# Shaping an antibody interface against a DUF5666 protein

The target was a DUF5666 domain-containing protein from Gammaproteobacteria, and the binder was an antibody Fv with a heavy chain (HC) and a light chain (LC).

Target sequence: MLKRIACVASSLTLTFAAAAHADDIEGEIEAVDGDNQTLTVQGITFHTDDSTDYDDGLSSFDDLEVGQRVEIDFDYDGERHMATEIELDD

Starting design: VH: QVQLVQSGAEVKKPGASVKVSCKASGYTFRKYQIHWVRQAPGQGLEWVGWIFPKFDIAFYAQKFRGRVTMTRDTSISTAYMELSRLRSDDTAVYYCARLVFGKSILGYYFDPWGRGTLVTVSS VL: QAVLTQPPSVSGAPGQRVTISCTGSSSNIGGGLSVHWYQQLPGTAPKLLIYENDKRPSGVPDRFSGSKSGTSASLAITGLQAEDEADYYCQSYLTSVPEYVFGGGTQLTVL

A model of the two together, with the target as the first chain:
């Protein structure tokens, strides 16, 4: 069901949803899918794209490996959890 | 002391719904997934699903999709599991447990566990 | 069939060593995923016993040990005591679904 996901749709009314820091998650990378440009942390799949910022020991998607501990900042666009920043969490 | 305190036993009729609560203390509630695991009388442990309180994201085992809903109230550090359209074979002790991980790759385990909530479904 | 297979029961005399197996597949234990063990005393909730294959949380005696090899994991209990009589469950994470899975459980009897 989309109830937990749909909460974002009404936030697009140009209110101030962007004022808070993006949600962030810490954990170990469980999977990296180069074909779909995704990574999985704590059972949640995060999508990346050209705008995803890589910091603190990472330069690009190709640096991601299963077993790394990362912090991911992300937004929910109503369908996918989109990574806005990924950095090693040491 | 990290603790998970669950609501009391429930007796329900077939076709009803039940909502079990799990109140957390002694750690930052929103940072860790809460998992639900059930155990029918004389049977083993069966994973039901999880909720991630920070994000209000839930994931359910395939067997329970369509009948289970997991929610939380971060203001009182409480997770909930609601199971609908109850059948007699839903009679079980329902445990909540916190998912944690150590430094080893993909070492996700449960610590602590609540004491369990017995749900009895009988006509 | 259970994804993680445990013997339904094992037994031993006080002071002896017993082992409890947990057999998985290449998609879980054999793929490098960790195995955790829980002890459930009669009428109580499960309690973490061994995590990340072989680590003991504070308060668990060193006569409990865990290991993993190939597609199987093992819990060993040495110096068996009456209080060890319980059900024991292994647990892992099945990444391909994804789901958290428990073995079927092993009832340990101390003779």
């Amino acid at each position: 069901m989309l109830k937990r996901i749909a909460c974002v749709a009404s936030s697009l009314t140009l209110t101030f949803a962007a004022a808070a820091h993006a949600d962030d998650i810490e954990g170990e990378i469980e999977a990296v899918d180069g074909d779909n440009q995704t990574l999985t942390v704590q059972g949640i799949t995060f999508h990346t794209d050209d705008s995803t910022d890589y910091d603190d020991g990472l330069s690009s998607f190709d640096d991601l490996e299963v077993g790394q501990r990362v912090e991911i900042d992300f937004d929910y666009d109503g369908e996918r959890h989109m990574a806005t920043e990924i950095e090693l969490d040491d | 002391q990290v603790q998970l305190v669950q609501s009391g036993a429930e007796v329900k009729k077939p076709g009803a719904s039940v909502k079990v609560s799990c109140k957390a203390s002694g750690y930052t509630f929103r940072k860790y997934q809460i998992h639900w695991v059930r155990q029918a009388p004389g049977q083993g442990l069966e994973w039901v699903g999880w909720i991630f309180p920070k994000f209000d994201i839930a994931f359910y085992a395939q067997k329970f999709r369509g009948r289970v809903t997991m929610t939380r109230d971060t203001s009182i550090s409480t997770a909930y599991m609601e199971l609908s359209r109850l059948r007699s074979d839903d009679t079980a002790v329902y445990y909540c447990a916190r998912l944690v991980f150590g430094k080893s790759i993909l070492g996700y385990y449960f610590d602590p566990w609540g004491r369990g909530t017995l749900v009895t479904v009988s006509s | 069939q259970a994804v993680l297979t445990q013997p339904p029961s094992v037994s031993g005399a006080p002071g002896q060593r017993v082992t409890i197996s947990c057999t998985g597949s290449s998609s879980n234990i054999g793929g490098g995923l960790s195995v955790h063990w829980y002890q459930q005393l009669p009428g109580t909730a499960p309690k973490l016993l061994i995590y990340e294959n072989d680590k003991r949380p504070s308060g668990v005696p060193d006569r409990f040990s865990g290991s993993k090899s190939g597609t199987s994991a093992s819990l060993a209990i040495t110096g068996l005591q009456a209080e060890d009589e319980a059900d024991y469950y292994c647990q892992s994470y099945l990444t391909s679904v994804p789901e958290y899975v428990f073995g079927g459980g092993t009832q340990l009897t101390v003779l």

The site lay mostly on target strands, which carried acidic residues (D23, D24, E26, E28, E30) and hydrophobic ones (I25, I44, F46, F74), along with G27, R69 and H81. A loop contributed Q42 and G43.

Antibody residues are marked HC or LC, and unmarked residues belong to the target. Numbering is sequential along each chain and follows no antibody scheme. All structures and outcomes were computed, and none was confirmed by experiment. Each variant was compared with the current lead, initially the starting design.

## The hydrophobic patch and the E28–E30 strand

The first variant combined HC F55K with LC Y93K. HC F55, in CDR-H2, had rested against D23, D24, I25 and F74, while LC Y93, in CDR-L3, had leaned on E30 and hydrogen-bonded to it. The pair severely compromised predicted affinity. No reliable binding pose emerged. Lysines might seem suited to an acidic site, but their charge probably could not replace aromatic packing at one or both positions.

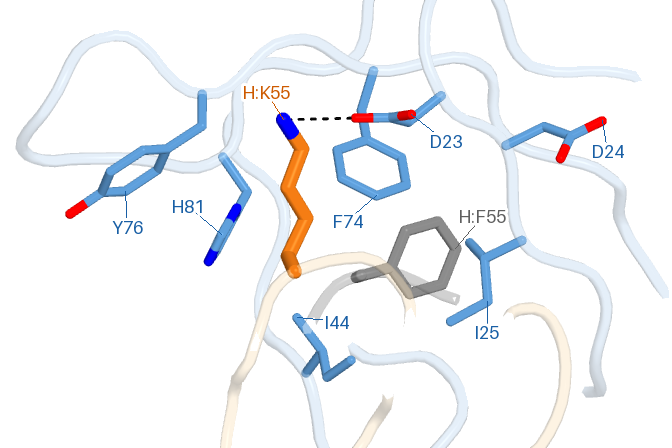
HC F55K, with the old side chain in gray, the new one in orange and target residues including D23, D24, I25 and F74 in blue. In every panel, a dashed line is a polar contact in that particular model; the text goes by what most predictions agree on, which may be fewer bonds.

HC S104G removed a CDR-H3 side chain that had only grazed E28 and R69. Computed against the current lead, binding was essentially flat. The glycine made a backbone hydrogen bond to R69, apparently with little net benefit, and the variant was set aside.

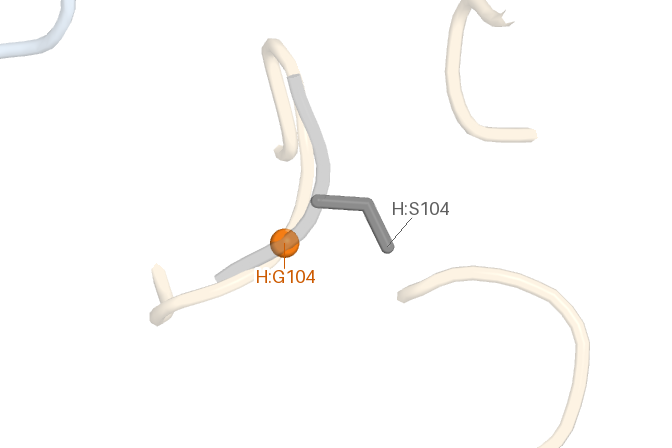
HC S104G, with no target residue near enough to be drawn.

HC L106I altered a CDR-H3 leucine that had packed against E28 and E30 and bonded to E28 through its backbone. The binder carrying it underperformed the current lead in predicted binding. Isoleucine kept the hydrogen bond but packed against G67 instead. Branching closer to the backbone probably suited this strand less well.

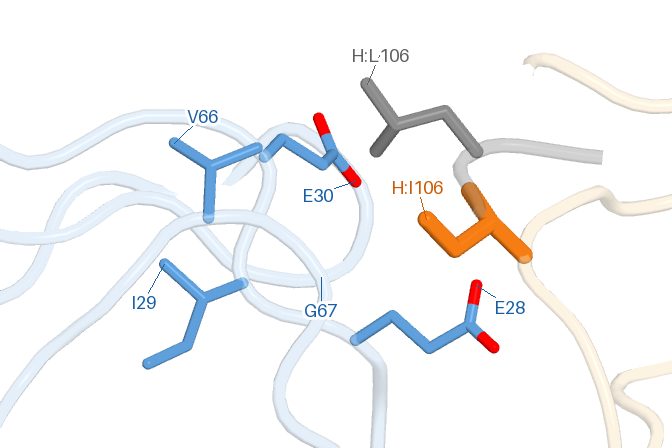
HC L106I beside target E28, I29, E30, V66 and G67.

HC F52Y and HC L106E came together. HC F52, in CDR-H2, had contacted I25, Q42 and I44, and HC L106 had lain along E28 and E30. Swapped into the current lead, the pair greatly impaired modelled binding. The complex could not be placed with confidence. A hydroxyl in a hydrophobic contact or a carboxylate beside the target's glutamates could each have been costly.

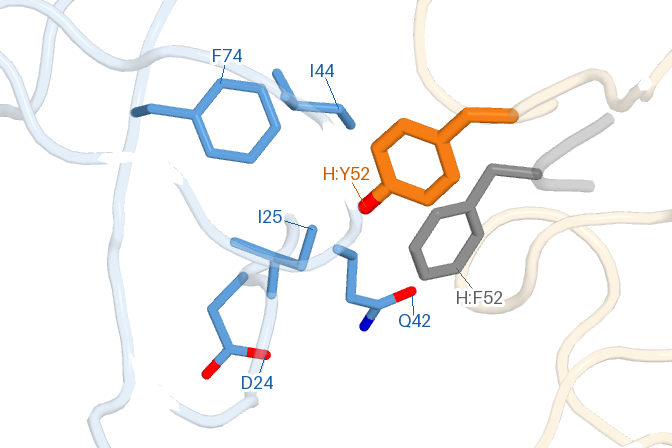
HC F52Y among target D24, I25, Q42, I44 and F74.

Another variant joined HC W50E to HC Y108R. The CDR-H2 tryptophan had covered G43 and I44, and the CDR-H3 tyrosine had hydrogen-bonded to the E28 backbone. The computed verdict was destabilizing for binding. With no dependable pose, the cause remained uncertain, though losing the broad indole surface over I44 was a plausible contributor.

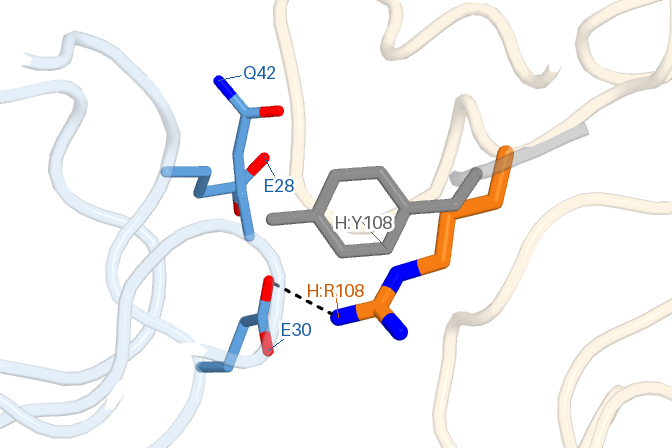
HC Y108R near target E28, E30 and Q42.

## CDR-H2, CDR-H3 and their surroundings

HC F55Y was paired with HC A58W, still on the starting design. HC F55 had touched D23, D24, I25 and F74, whereas HC A58 had no persistent target contact. The substitutions left predicted affinity about the same and were not kept. Tyrosine preserved most of the packing and hydrogen-bonded to the D24 backbone, while tryptophan found no steady partner. HC K54 lost its own bond to that backbone and HC L106 lost its packing on E28, perhaps offsetting the new bond.

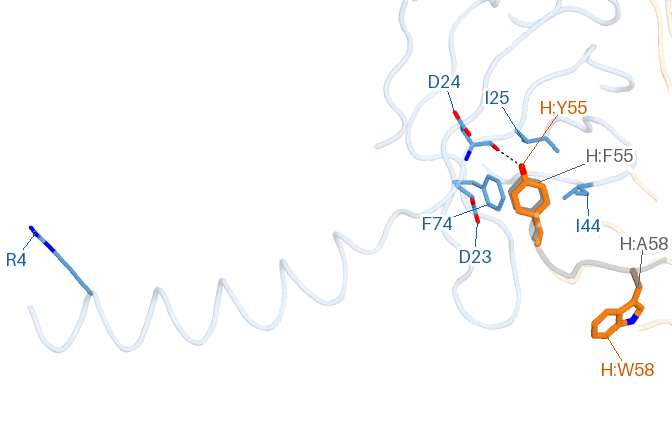
HC F55Y and HC A58W with target residues including D23, D24, I25 and F74.

Next, HC F101L was combined with HC S104G. In CDR-H3, the phenylalanine had packed against R69, and the serine had brushed E28 and R69. Computed against the current lead, the outcome was positive for binding, and both substitutions were carried forward. Leucine settled against Q42, glycine only grazed E28, and HC I105 lost its packing on E28. Since HC S104G alone had been neutral, the gain probably came from leucine's fit or from the two changes acting together.

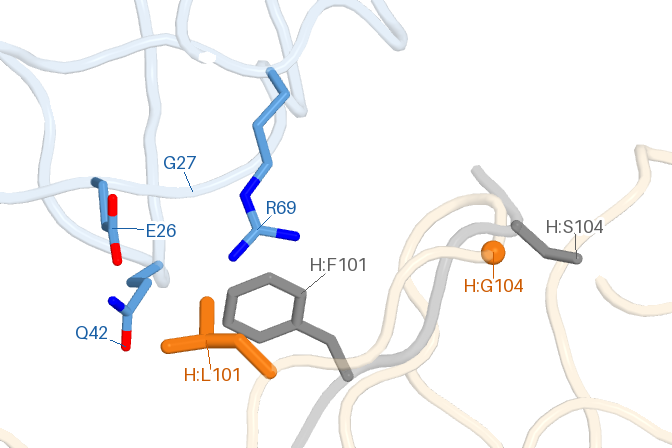
HC F101L and HC S104G with target E26, G27, Q42 and R69.

HC R30W and HC Y108N followed. HC R30, in CDR-H1, had no lasting target contact, while HC Y108 had bonded to the E28 backbone and rested on Q42. The binder carrying both roughly matched the current lead in predicted binding and was not adopted. Neither new residue engaged the target steadily, and LC T95 lost its contact with E30. The tyrosine's contacts therefore seemed dispensable, at least in this pairing.

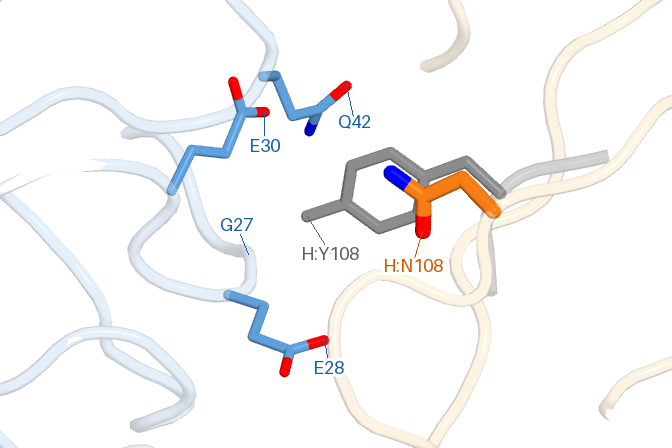
HC Y108N with target G27, E28, E30 and Q42.

## Around target Q42

HC L101N put a polar amide in place of the leucine lying against Q42. Swapped into the current lead, it made little difference to modelled binding, so leucine stayed. Asparagine hydrogen-bonded to R69 and the E26 backbone, suggesting that polar bonds could stand in for packing here. Elsewhere, HC R30 and HC K54 gained salt bridges to D23, while packing was lost between HC F55 and D23, HC I57 and H81, and LC T95 and E30.

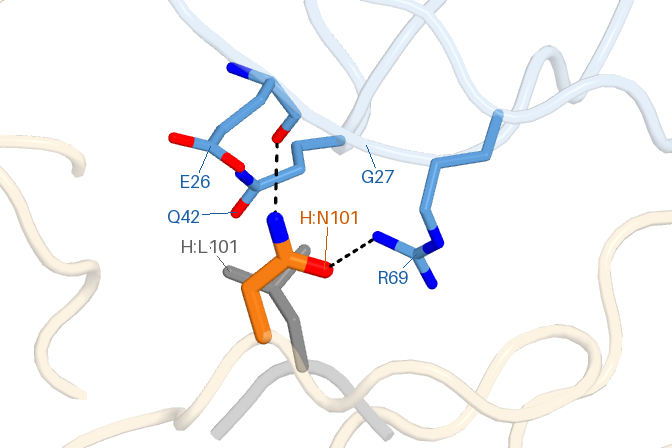
HC L101N with target E26, G27, Q42 and R69.

HC F52R was tested with LC Y93T. The phenylalanine had packed against I25 and Q42, and the tyrosine had held E30 through packing and a hydrogen bond. The predicted verdict was strongly destabilizing for binding. No trustworthy pose was found. Losing either ring could have been responsible, as could placing a charge against I25.

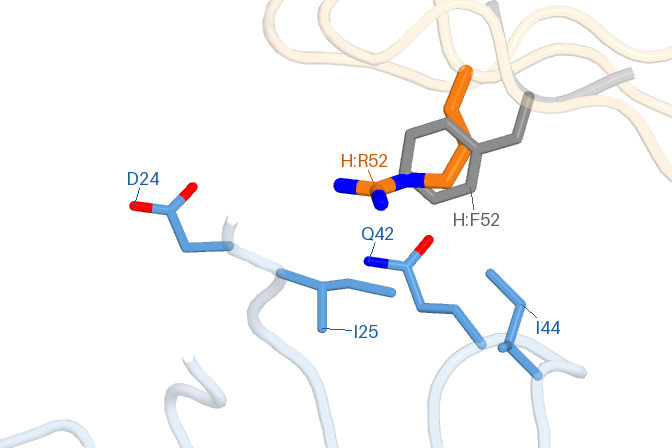
HC F52R near target D24, I25, Q42 and I44.

HC Q33D replaced a CDR-H1 glutamine that had hydrogen-bonded to the Q42 backbone. This substitution alone sharply reduced predicted affinity. The resulting pose was uncertain. Aspartate is shorter, lacks the amide's hydrogen-bond donor and brings negative charge toward an acidic target, any of which may have mattered.

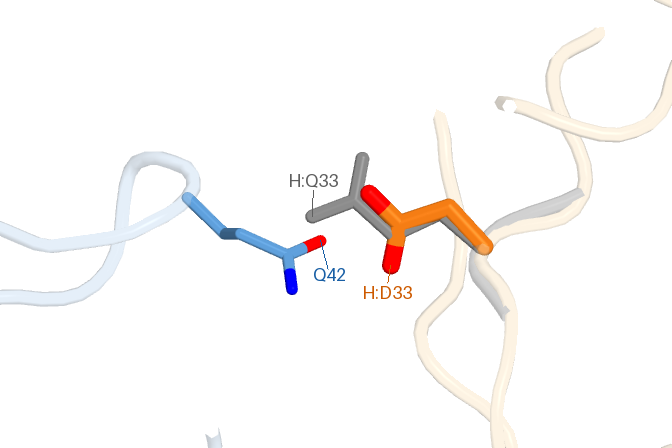
HC Q33D near target Q42, with the variant laid onto the earlier design's pose.

HC L101Y was combined with HC G104S, which restored the original serine. The leucine had contacted Q42, and the glycine had skimmed E28. Computed against the current lead, the outcome was negative for binding. Tyrosine made only glancing contact with Q42 and R69, as did serine with E28. A large ring may fit HC position 101 less well than leucine or asparagine, although the serine's effect could not be separated.

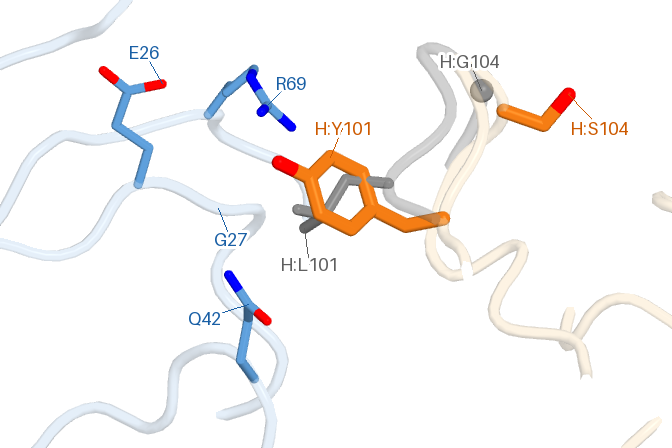
HC L101Y and HC G104S with target E26, G27, Q42 and R69.

## CDR-L3 and the heavy-chain loops

LC T95S removed a methyl group from a CDR-L3 residue that had rested on E30. The binder carrying it far outperformed the current lead in predicted binding and took its place. Serine still packed against E30. Across the interface, HC R30 and HC K54 formed salt bridges with D23, and HC K54 also packed against it, while HC F55 left D23 and HC I57 left H81. The smaller side chain may have let the antibody settle differently. However, the same shifts had accompanied the neutral HC L101N, so the contacts did not fully explain the gain.

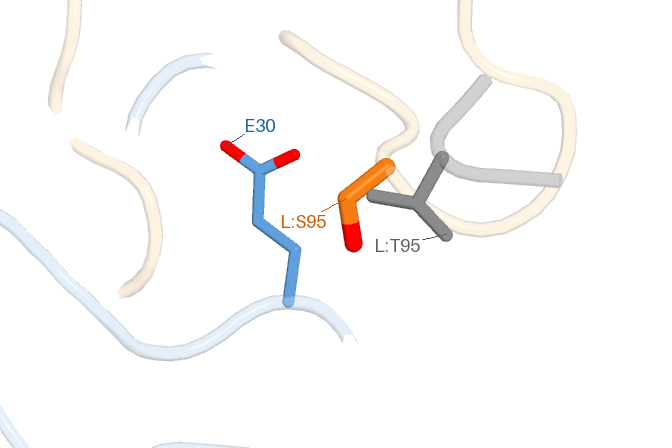
LC T95S beside target E30.

HC F55R replaced a ring that by then nestled among I25, I44, F46, F74 and H81. Swapped into the current lead, it impaired modelled binding. Arginine packed against D23 and F74 and formed a salt bridge with D23, but HC R30 and HC K54 lost theirs. HC F52 also lost contact with Q42, although HC Q33 gained a bond to Q42 and HC I57 regained H81. The variant apparently gave up hydrophobic packing to compete for an acid that already had partners.

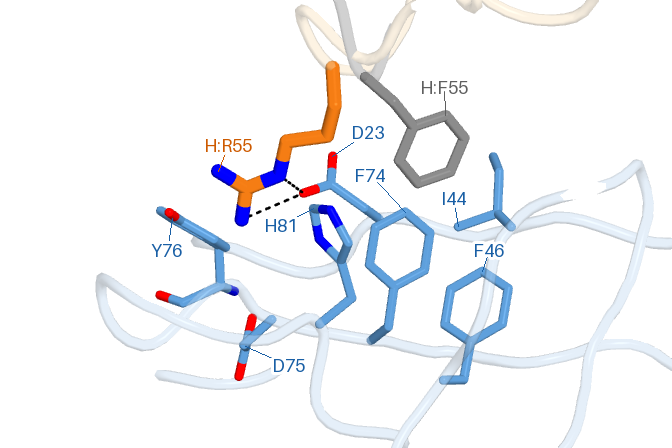
HC F55R with target residues including D23, I44, F46, F74 and H81.

HC G102A added a methyl group to a CDR-H3 glycine whose backbone had hydrogen-bonded to R69. The computed verdict was strongly destabilizing for binding. Alanine lost that bond and merely brushed E28 and R69. HC F55 also lost contact with F46 and H81, and HC L101 with E26. Glycine probably allowed a close approach or backbone shape that alanine could not.

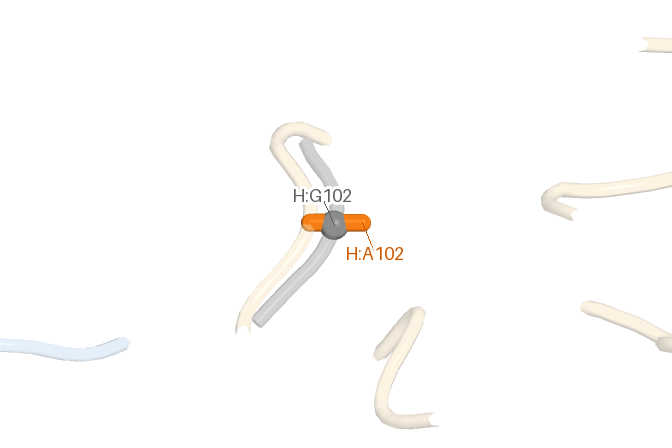
HC G102A, with the old binder laid onto the new pose and no target residue near enough to be drawn.

## The interface as a whole

The best design carried HC F101L, HC S104G and LC T95S, and its predicted binding was far better than that of the starting design.

Final design: VH: QVQLVQSGAEVKKPGASVKVSCKASGYTFRKYQIHWVRQAPGQGLEWVGWIFPKFDIAFYAQKFRGRVTMTRDTSISTAYMELSRLRSDDTAVYYCARLVLGKGILGYYFDPWGRGTLVTVSS VL: QAVLTQPPSVSGAPGQRVTISCTGSSSNIGGGLSVHWYQQLPGTAPKLLIYENDKRPSGVPDRFSGSKSGTSASLAITGLQAEDEADYYCQSYLSSVPEYVFGGGTQLTVL

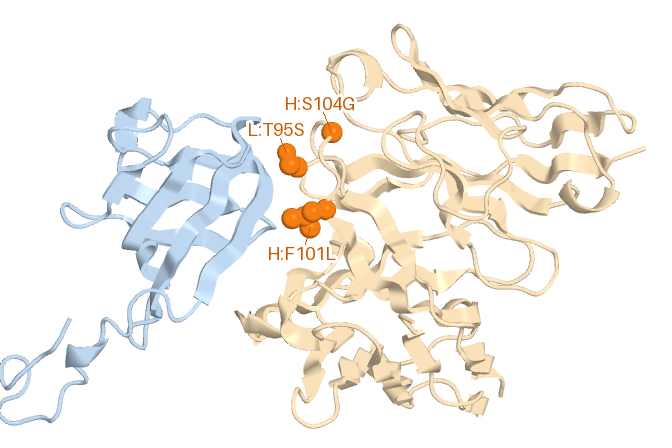
The final complex, with the target in pale blue, the binder in pale orange and side chains that differ from the start as orange spheres.

The predictions favored an aromatic CDR-H2 face, with HC W50, HC F52 and HC F55 covering the patch around I25 and I44. Only HC F55 was changed alone, and tyrosine was tolerated there in a paired variant. Around this patch, they favored glutamine at HC 33 for the Q42 backbone, glycine at HC 102 for R69, and leucine at HC 106 along E28. At E30, the preferred residues were a small serine at LC 95 and, judging from paired substitutions, tyrosine at LC 93. HC 101 accepted leucine or asparagine alongside glycine at HC 104, while HC 108 appeared more forgiving.

Basic side chains at HC 30 and HC 54 paired with D23 in the best model, but the target's acidity was no general invitation to add positive charge. The predictions argued against trading interface rings for charged residues, placing an acid at HC 33, or enlarging HC G102. They favored keeping the hydrophobic packing and the close backbone fit, with modest reductions in side-chain size around them.